The target was a KTSC domain-containing protein from a marine sediment metagenome.

Target sequence: MTIKEFEIQYALGSLSEYTKDQLAYDSDTSKGILIILSTDKNYSIRYRVAGNFNTPKEVLTKLSVDKDWYVKWRAIRHMSGDLNK

Starting minibinder sequence: SEEEEREEAAAILAEAIEALAELPDEEVEEAAEEARENPDDEFVVGLTFEQLVIYVLHKRLESLLEAAGLSDDFIDVDALDRIVKRYMRRRAQ

Here is the predicted structure of the unmutated complex.
């Protein structure tokens, strides 16, 4: 899925929670898609983004102060390198 | 194939979640209190008891997945949250 196709489908609300989760999980997902998913209302999607190796450092910094504790902790561990053990 | 690997990982995760859900309540409480008394990470200092339970169960799930050759990328946070909430409700009674 291209970033343009994603942006359209995401804005329309056409993407299922399953599809968003798979995109947030996949190590091949583009940085642009991960940036958008990092602001998703569903905390489990943001949690996946916080764990993705391709997530930009700037996004991880934002997620490290997320309102959801699971998301915060995941991002903090990722930035400190604890996910790579 | 990638689909076969994902399906196998899902089955292993489901088994790990079941194992987590079957932990005796006193074992969960003991692990949480031990983490409070002997924090292994600066982040752990100052957590509420519920957050400590989340922390120790997440770490246990990580260990179960690692033993099966899987990374913590496969963690189902919704499933974990349900286990934590069920424990907290039982503890409050």
């Amino acid at each position: 899925m291209t970033i343009k196709e994603f942006e359209i489908q995401y804005a329309l609300g056409s993407l299922s929670e399953y599809t968003k989760d798979q995109l947030a999980y996949d190590s091949d997902t583009s940085k642009g898609i991960l940036i958008i998913l990092s602001t998703d209302k569903n905390y489990s999607i943001r949690y996946r983004v916080a764990g993705n190796f391709n997530t930009p450092k700037e996004v991880l910094t934002k997620l490290s102060v997320d309102k959801d504790w699971y998301v915060k902790w995941r991002a903090i561990r990722h930035m400190s390198g604890d996910l790579n053990k | 194939s990638e689909e076969e690997e994902r399906e196998e990982a899902a089955a292993i995760l489901a088994e790990a979640i079941e194992a987590l859900a079957e932990l005796p309540d006193e074992e969960v409480e003991e692990a949480a209190e031990e983490a409070r008394e002997n924090p292994d990470d600066e982040f752990v200092v100052g957590l509420t008891f519920e957050q400590l339970v989340i922390y120790v169960l997440h770490k246990r799930l990580e260990s179960l997945l690692e033993a099966a050759g899987l990374s913590d990328d496969f963690i189902d946070v919704d499933a974990l949250d349900r286990i934590v909430k069920r424990y907290m409700r039982r503890r409050a009674q």

All structures and outcomes here were computed predictions, with no experiment to confirm them.

## Variant 1: position 75

With I to Y at position 75, the binder was predicted to hold the target less firmly than the starting design, which remained the reference. I75 sat in a binder loop, where its backbone formed a hydrogen bond with target R48. The variant could not be placed reliably on the target, so its contacts were unknown. A bulky ring may have been hard to fit without disturbing that loop.

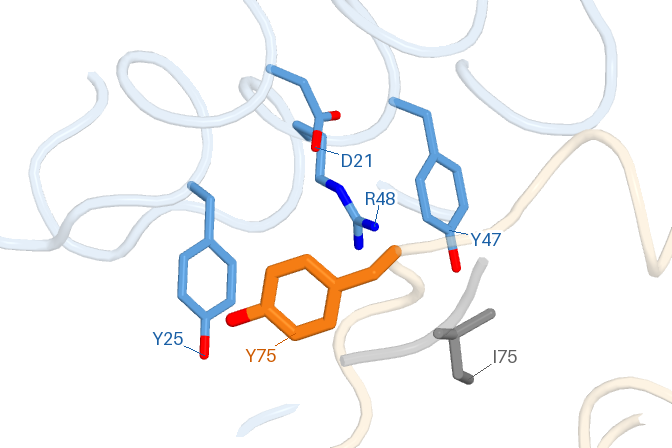
I to Y at position 75, overlaid on the earlier pose near target Y25, Y47 and R48, with the old side chain gray, the new one orange and target residues blue. These views use one predicted model apiece and draw its polar contacts as dashes; only those that persist from model to model count as bonds in the text.

## Variant 2: position 47

The L to Q substitution at position 47 looked like a step backward for predicted binding and was dropped. Binder L47, also in a loop, had rested against target W69, whereas the variant had no dependable modelled placement. A polar amide was probably a poorer partner than leucine for the broad, largely nonpolar tryptophan ring.

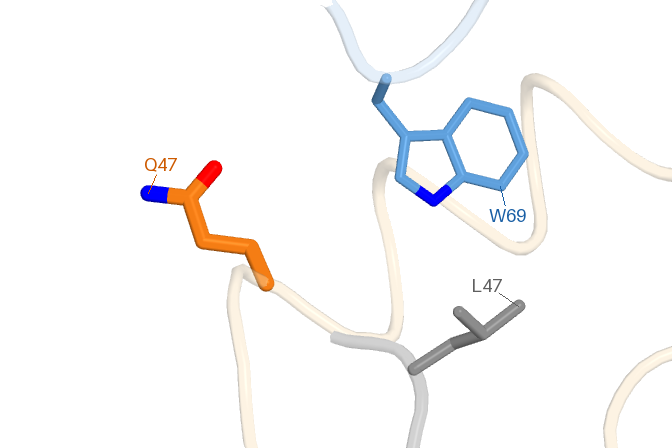
L to Q at position 47, overlaid on the earlier pose beside target W69.

## Variant 3: position 78

Following D to E at position 78, the binder was expected to bind more tightly, and this variant became the reference. In binder helix 4, D78 had made a hydrogen bond to target Y43. Glutamate, with the same charge and one more methylene, instead lay against target Y43 and S44. The extra reach may have suited this particular design, though trading a hydrogen bond for surface contact did not clearly explain the gain.

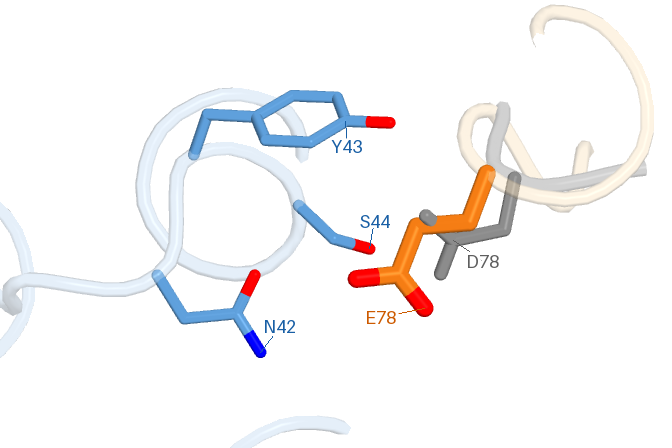
D to E at position 78, with target N42, Y43 and S44.

## Variant 4: position 54

I to K at position 54 was a predicted upgrade to binding and joined E78 in the reference. This helix 3 position touched target W69 and Y70 both before and after. Lysine can lay its methylenes along aromatic rings while its charged tip reaches water or a ring face, which may have suited this patch.

Other contacts shifted too. Binder H58 moved its hydrogen bond from target Y47 to Y70, binder F43 reached target K72, and binder E78 lost touch with target Y43. Binder D41 also ceased to lie near the like-charged target D82, so part of the benefit may have been indirect.

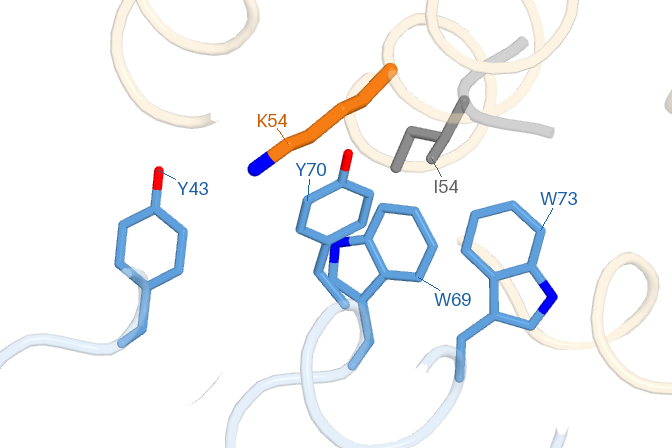
I to K at position 54, with target Y43, W69, Y70 and W73.

## Variant 5: positions 51, 58 and 77

With Q to V at position 51, H to D at position 58 and V to Y at position 77, the binder was predicted to hold the target far less firmly. None was kept. In helix 3, Q51 had contacted target W69, while H58 had lain against target Y70 and W73 and hydrogen-bonded to Y70. In helix 4, V77 had nestled among target Y43, S44, Y47 and Y70.

No trustworthy arrangement of the complex emerged. Tyrosine could have crowded the valine's niche, aspartate removed a ring from an aromatic patch, and valine shortened the reach toward target W69, but the loss could not be assigned to any one substitution.

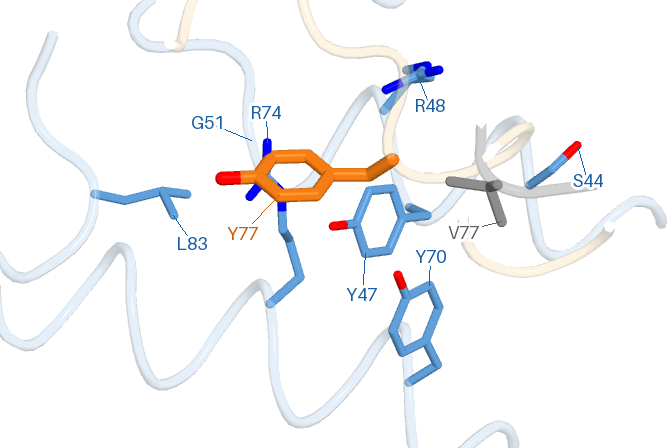
V to Y at position 77, overlaid on the earlier pose among target residues including S44, Y47, R48 and Y70.

## Variant 6: position 23

The L to I substitution at position 23 looked like a wash for predicted binding and was not adopted. Neither side chain in this binder loop made lasting contact with the target. Exchanging similar hydrophobic residues away from the interface plausibly left the binding surface alone.

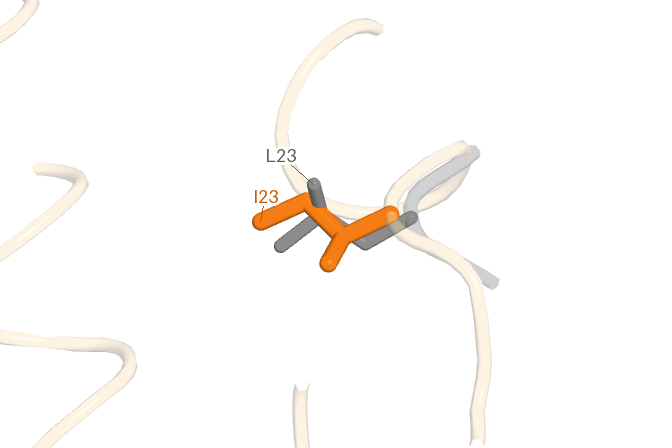
L to I at position 23, with no target residue near enough to show.

## Variant 7: position 78

Following E to D at position 78, the binder was expected to bind about as tightly as the reference, which kept E78. Glutamate had by now been both touching and hydrogen-bonding to target S44. Aspartate retained the hydrogen bond, and binder R6 gained contact with target Y25. This reversed the substitution in variant 3 without a clear cost, suggesting that the longer side chain mattered little once K54 was present.

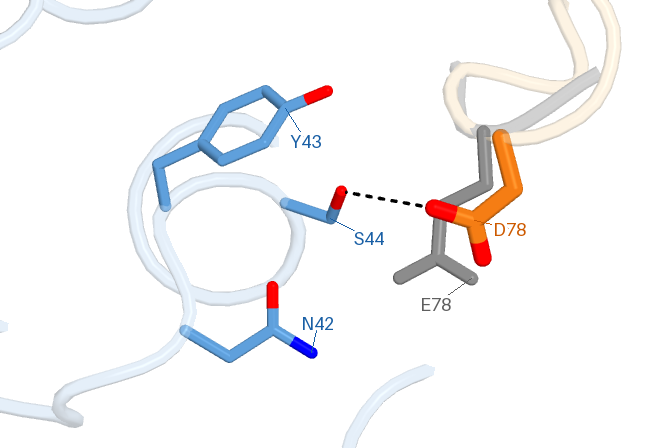
E to D at position 78, with target N42, Y43 and S44.

## Variant 8: position 47

L to K at position 47 was a predicted downgrade to binding, so leucine stayed. Lysine still lay against target W69, and the contacts alone did not account for the loss. Together with the glutamine variant, it suggested that this loop position preferred a branched, fully nonpolar side chain. Lysine had helped beside the same tryptophan at position 54, but that benefit did not transfer here.

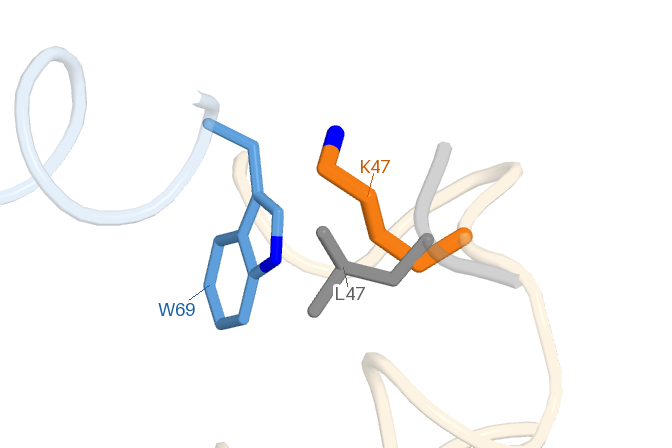
L to K at position 47, beside target W69.

## Variant 9: position 78

With E to K at position 78, the binder was predicted to hold the target about as firmly, and the reference was unchanged. The glutamate's hydrogen bond to target S44 disappeared, and lysine only grazed target N42, Y43 and S44. Tolerance of a charge reversal suggested that neither the negative charge nor that bond was essential in this background.

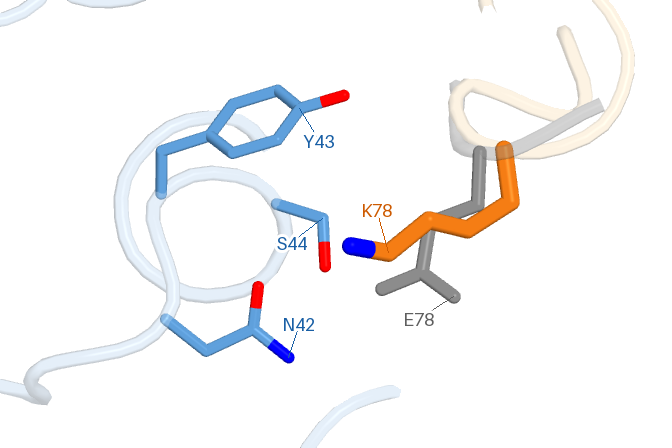
E to K at position 78, with target N42, Y43 and S44.

## Variant 10: position 51

The Q to W substitution at position 51 looked like a long step backward for predicted binding and was discarded. Like glutamine, tryptophan contacted target W69. Along helix 3, binder Y55 gained contact with W69, and binder H58 switched its hydrogen bond from target Y70 to Y47. These shifts did not explain so large a loss, although the bulky ring may have fitted awkwardly between the helix and the target.

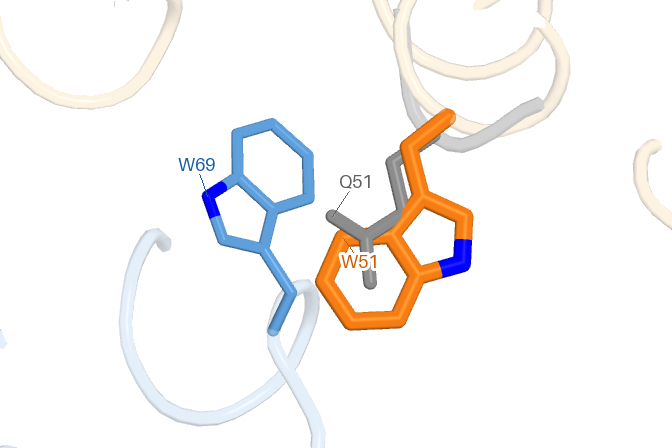
Q to W at position 51, beside target W69.

## Variant 11: position 76

Following D to I at position 76, the binder was expected to bind much as the reference did, and D76 was retained. Both residues, in the loop before helix 4, merely brushed target R48. An aspartate near an arginine can look important, but a hydrocarbon served about as well, suggesting that the charge contributed little.

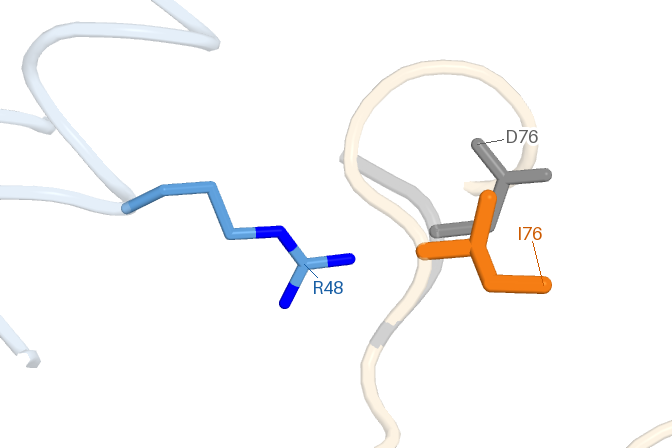
D to I at position 76, near target R48.

## Variant 12: position 76

D to N at position 76 was neutral for predicted binding and was not carried forward. Asparagine kept roughly the aspartate's shape, and its glancing contact with target R48, while removing the charge. This was a cleaner indication that the binder did not rely on an acid here.

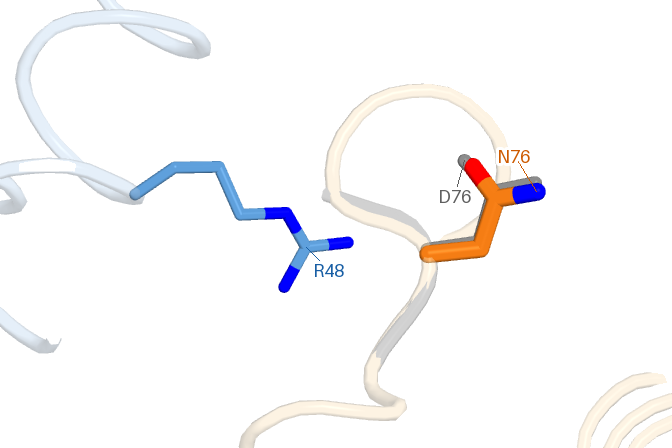
D to N at position 76, near target R48.

## Variant 13: position 71

With S to D at position 71, the modelled hold on the target was about as firm, and the reference kept serine. In this binder loop, S71 had rested against target K85, whereas aspartate only skimmed target N84. No salt bridge formed with the lysine, perhaps because the end of the target chain offered a poorly anchored partner.

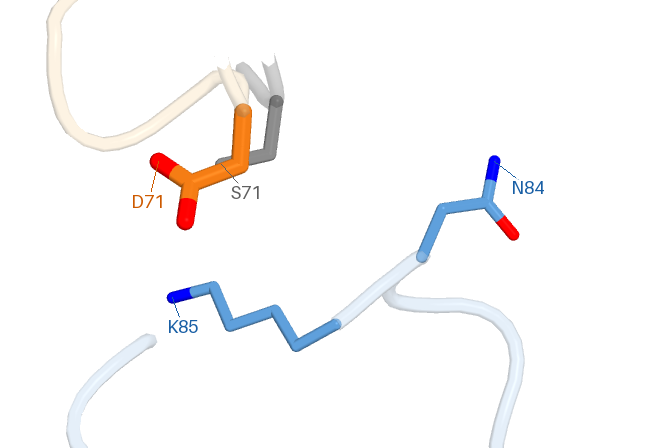
S to D at position 71, with target N84 and K85.

## Variant 14: position 81

The D to P substitution at position 81 looked like a setback for predicted binding and was rejected. Both residues had only marginal contact with target Y43, but in the variant binder V77 lost its own contact with that tyrosine. Proline cannot donate the backbone hydrogen bond that a helix normally needs, so it may have distorted helix 4 and shifted V77, one turn away.

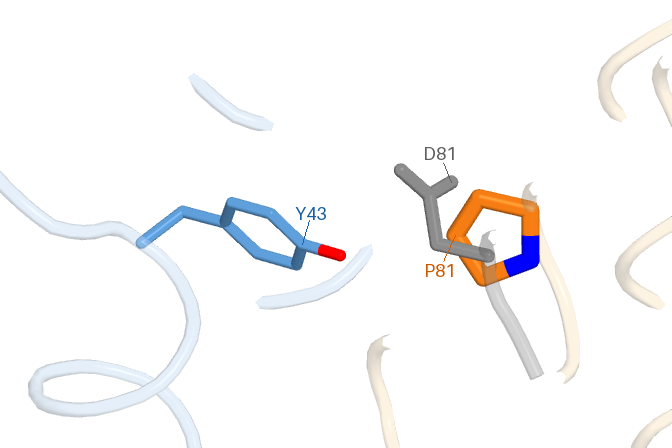
D to P at position 81, near target Y43.

## Variant 15: positions 32, 43 and 68

Following A to V at position 32, F to M at position 43 and A to G at position 68, the binder was expected to bind more tightly. All three entered the reference, alongside K54 and E78. Positions 32 in helix 2 and 68 in helix 3 had no persistent target contact before or after. In a loop, binder F43 had touched target W69, K72, W73 and I76, while methionine kept only W73 and I76.

Elsewhere, binder I75 gained contact with target Y47, as did binder L80 with target Y70. Binder H58 left target Y70 to hydrogen-bond with Y47, and binder D72 lost a salt bridge to target R77. A flexible methionine or small adjustments in the fold might have let the binder settle better, but no substitution was tested separately.

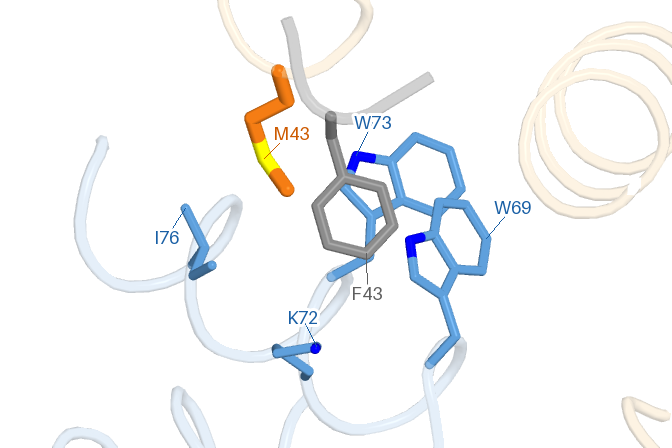
F to M at position 43, with target W69, K72, W73 and I76.

## Variant 16: position 73

D to W at position 73 was a downgrade to modelled binding and was not kept. This loop aspartate had touched target Y25, formed a salt bridge with target R74 and hydrogen-bonded through its backbone to target R48. Tryptophan preserved the Y25 contact and the backbone bond and also reached target G51 and N52, but gave up the salt bridge. Among other shifts, binder H58 and I75 lost their interactions with target Y47. The added surface apparently did not make up for these losses.

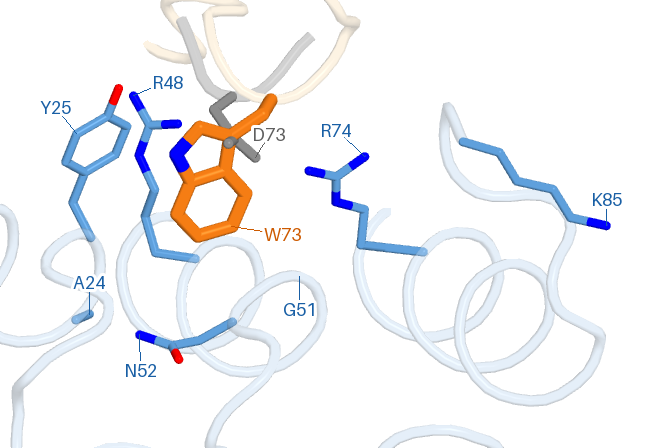
D to W at position 73, with target residues including Y25, R48, G51, N52 and R74.

## Variant 17: positions 13, 19 and 23

With L to K at position 13, A to E at position 19 and L to I at position 23, the binder was predicted to hold the target less firmly, and the reference stood. None of these positions, in helix 1 and the following loop, consistently touched the target in either design. Even so, binder I75 lost contact with target Y47 and binder D81 lost a hydrogen bond to target Y70, while binder H58 gained contact with Y70 and binder D72 paired with target R77. The effect was presumably transmitted through the binder's fold.

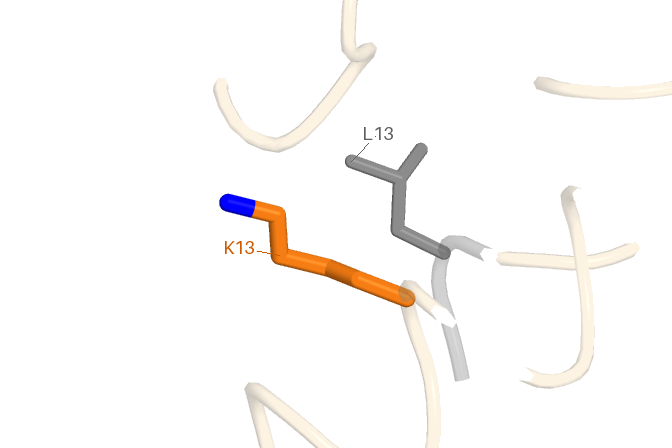
L to K at position 13, with no target residue near enough to show.

## Variant 18: position 23

On its own, L to I at position 23 made little difference to predicted binding and was not adopted. The residue again stayed clear of the target. This matched variant 6 and pointed to position 13 or 19 as the likelier source of the loss in variant 17.

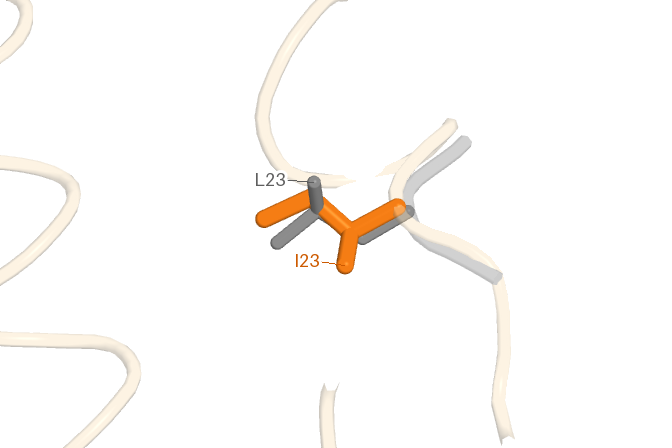
L to I at position 23, shown without target residues because none lay close by.

## Variant 19: position 13

Following L to K at position 13 alone, the binder was expected to bind less tightly, so L13 stayed. Neither residue had a stable target contact, yet binder I75 again lost touch with target Y47. Binder H58 moved its hydrogen bond from target Y47 to Y70, and binder D41 gained one to target W73. Leucine may have helped hold helix 1 against the rest of the binder, a role poorly suited to a charged residue. This substitution could have accounted for the loss in variant 17, although E19 was never tested alone.

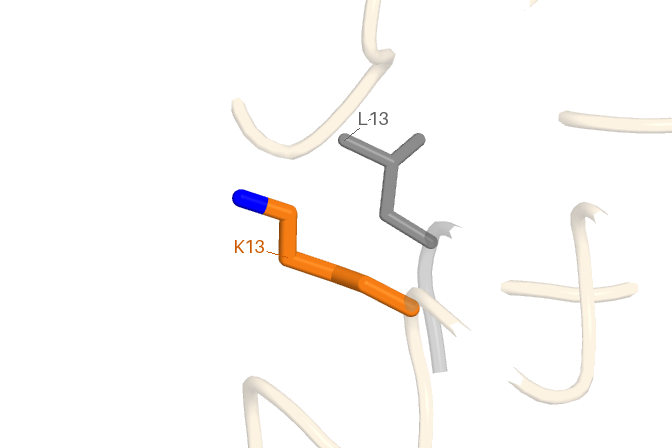
L to K at position 13, shown without target residues because none lay close by.

## What the predictions favored

The best design was variant 15, which carried V32, M43, K54, G68 and E78. It had a confidently modelled interface and was predicted to bind far better than the starting design.

Final sequence: SEEEEREEAAAILAEAIEALAELPDEEVEEAVEEARENPDDEMVVGLTFEQLVKYVLHKRLESLLEAGGLSDDFIDVEALDRIVKRYMRRRAQ

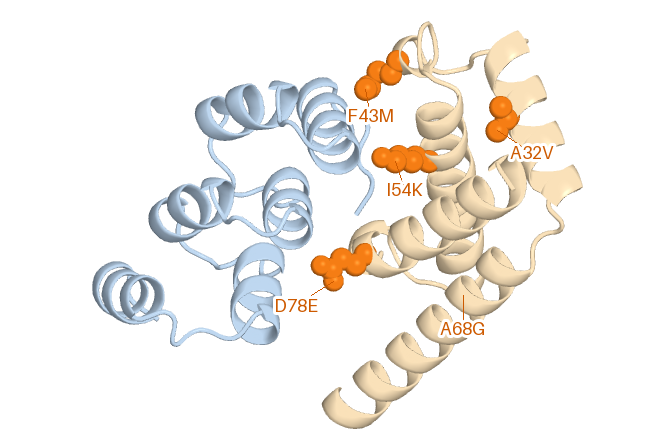
The whole final complex, with the target pale blue, the binder pale orange and side chains that differ from the start as orange spheres.

The predictions favored covering the target's aromatic surface with well-fitted side chains. Around target W69, Y70 and W73, that meant nonpolar leucine at binder position 47, slender glutamine at 51 and long, flexible lysine at 54, accompanied by M43, Y55, H58 and K59. Binder I75, V77 and L80 supplied aliphatic contact with target Y43, Y47 and Y70. Several of these residues were never varied alone, so their roles rested on modelled contacts.

Polar interactions completed the interface. Binder D72 and D73 paired with target R74, and binder E62 with target R77. The binder backbone at 73 and 75 bonded to target R48, while binder H58 and D81 bonded to target Y47 and Y70, respectively. Binder positions 23, 71, 76 and, with K54 present, 78 tolerated the replacements tried.

The predictions argued against large rings at binder positions 51, 73 and 75, polar or charged residues at 47, proline at 81, and the combination of V51, D58 and Y77. They also favored leucine over lysine at 13, probably because it supported the fold that presented the binding surface.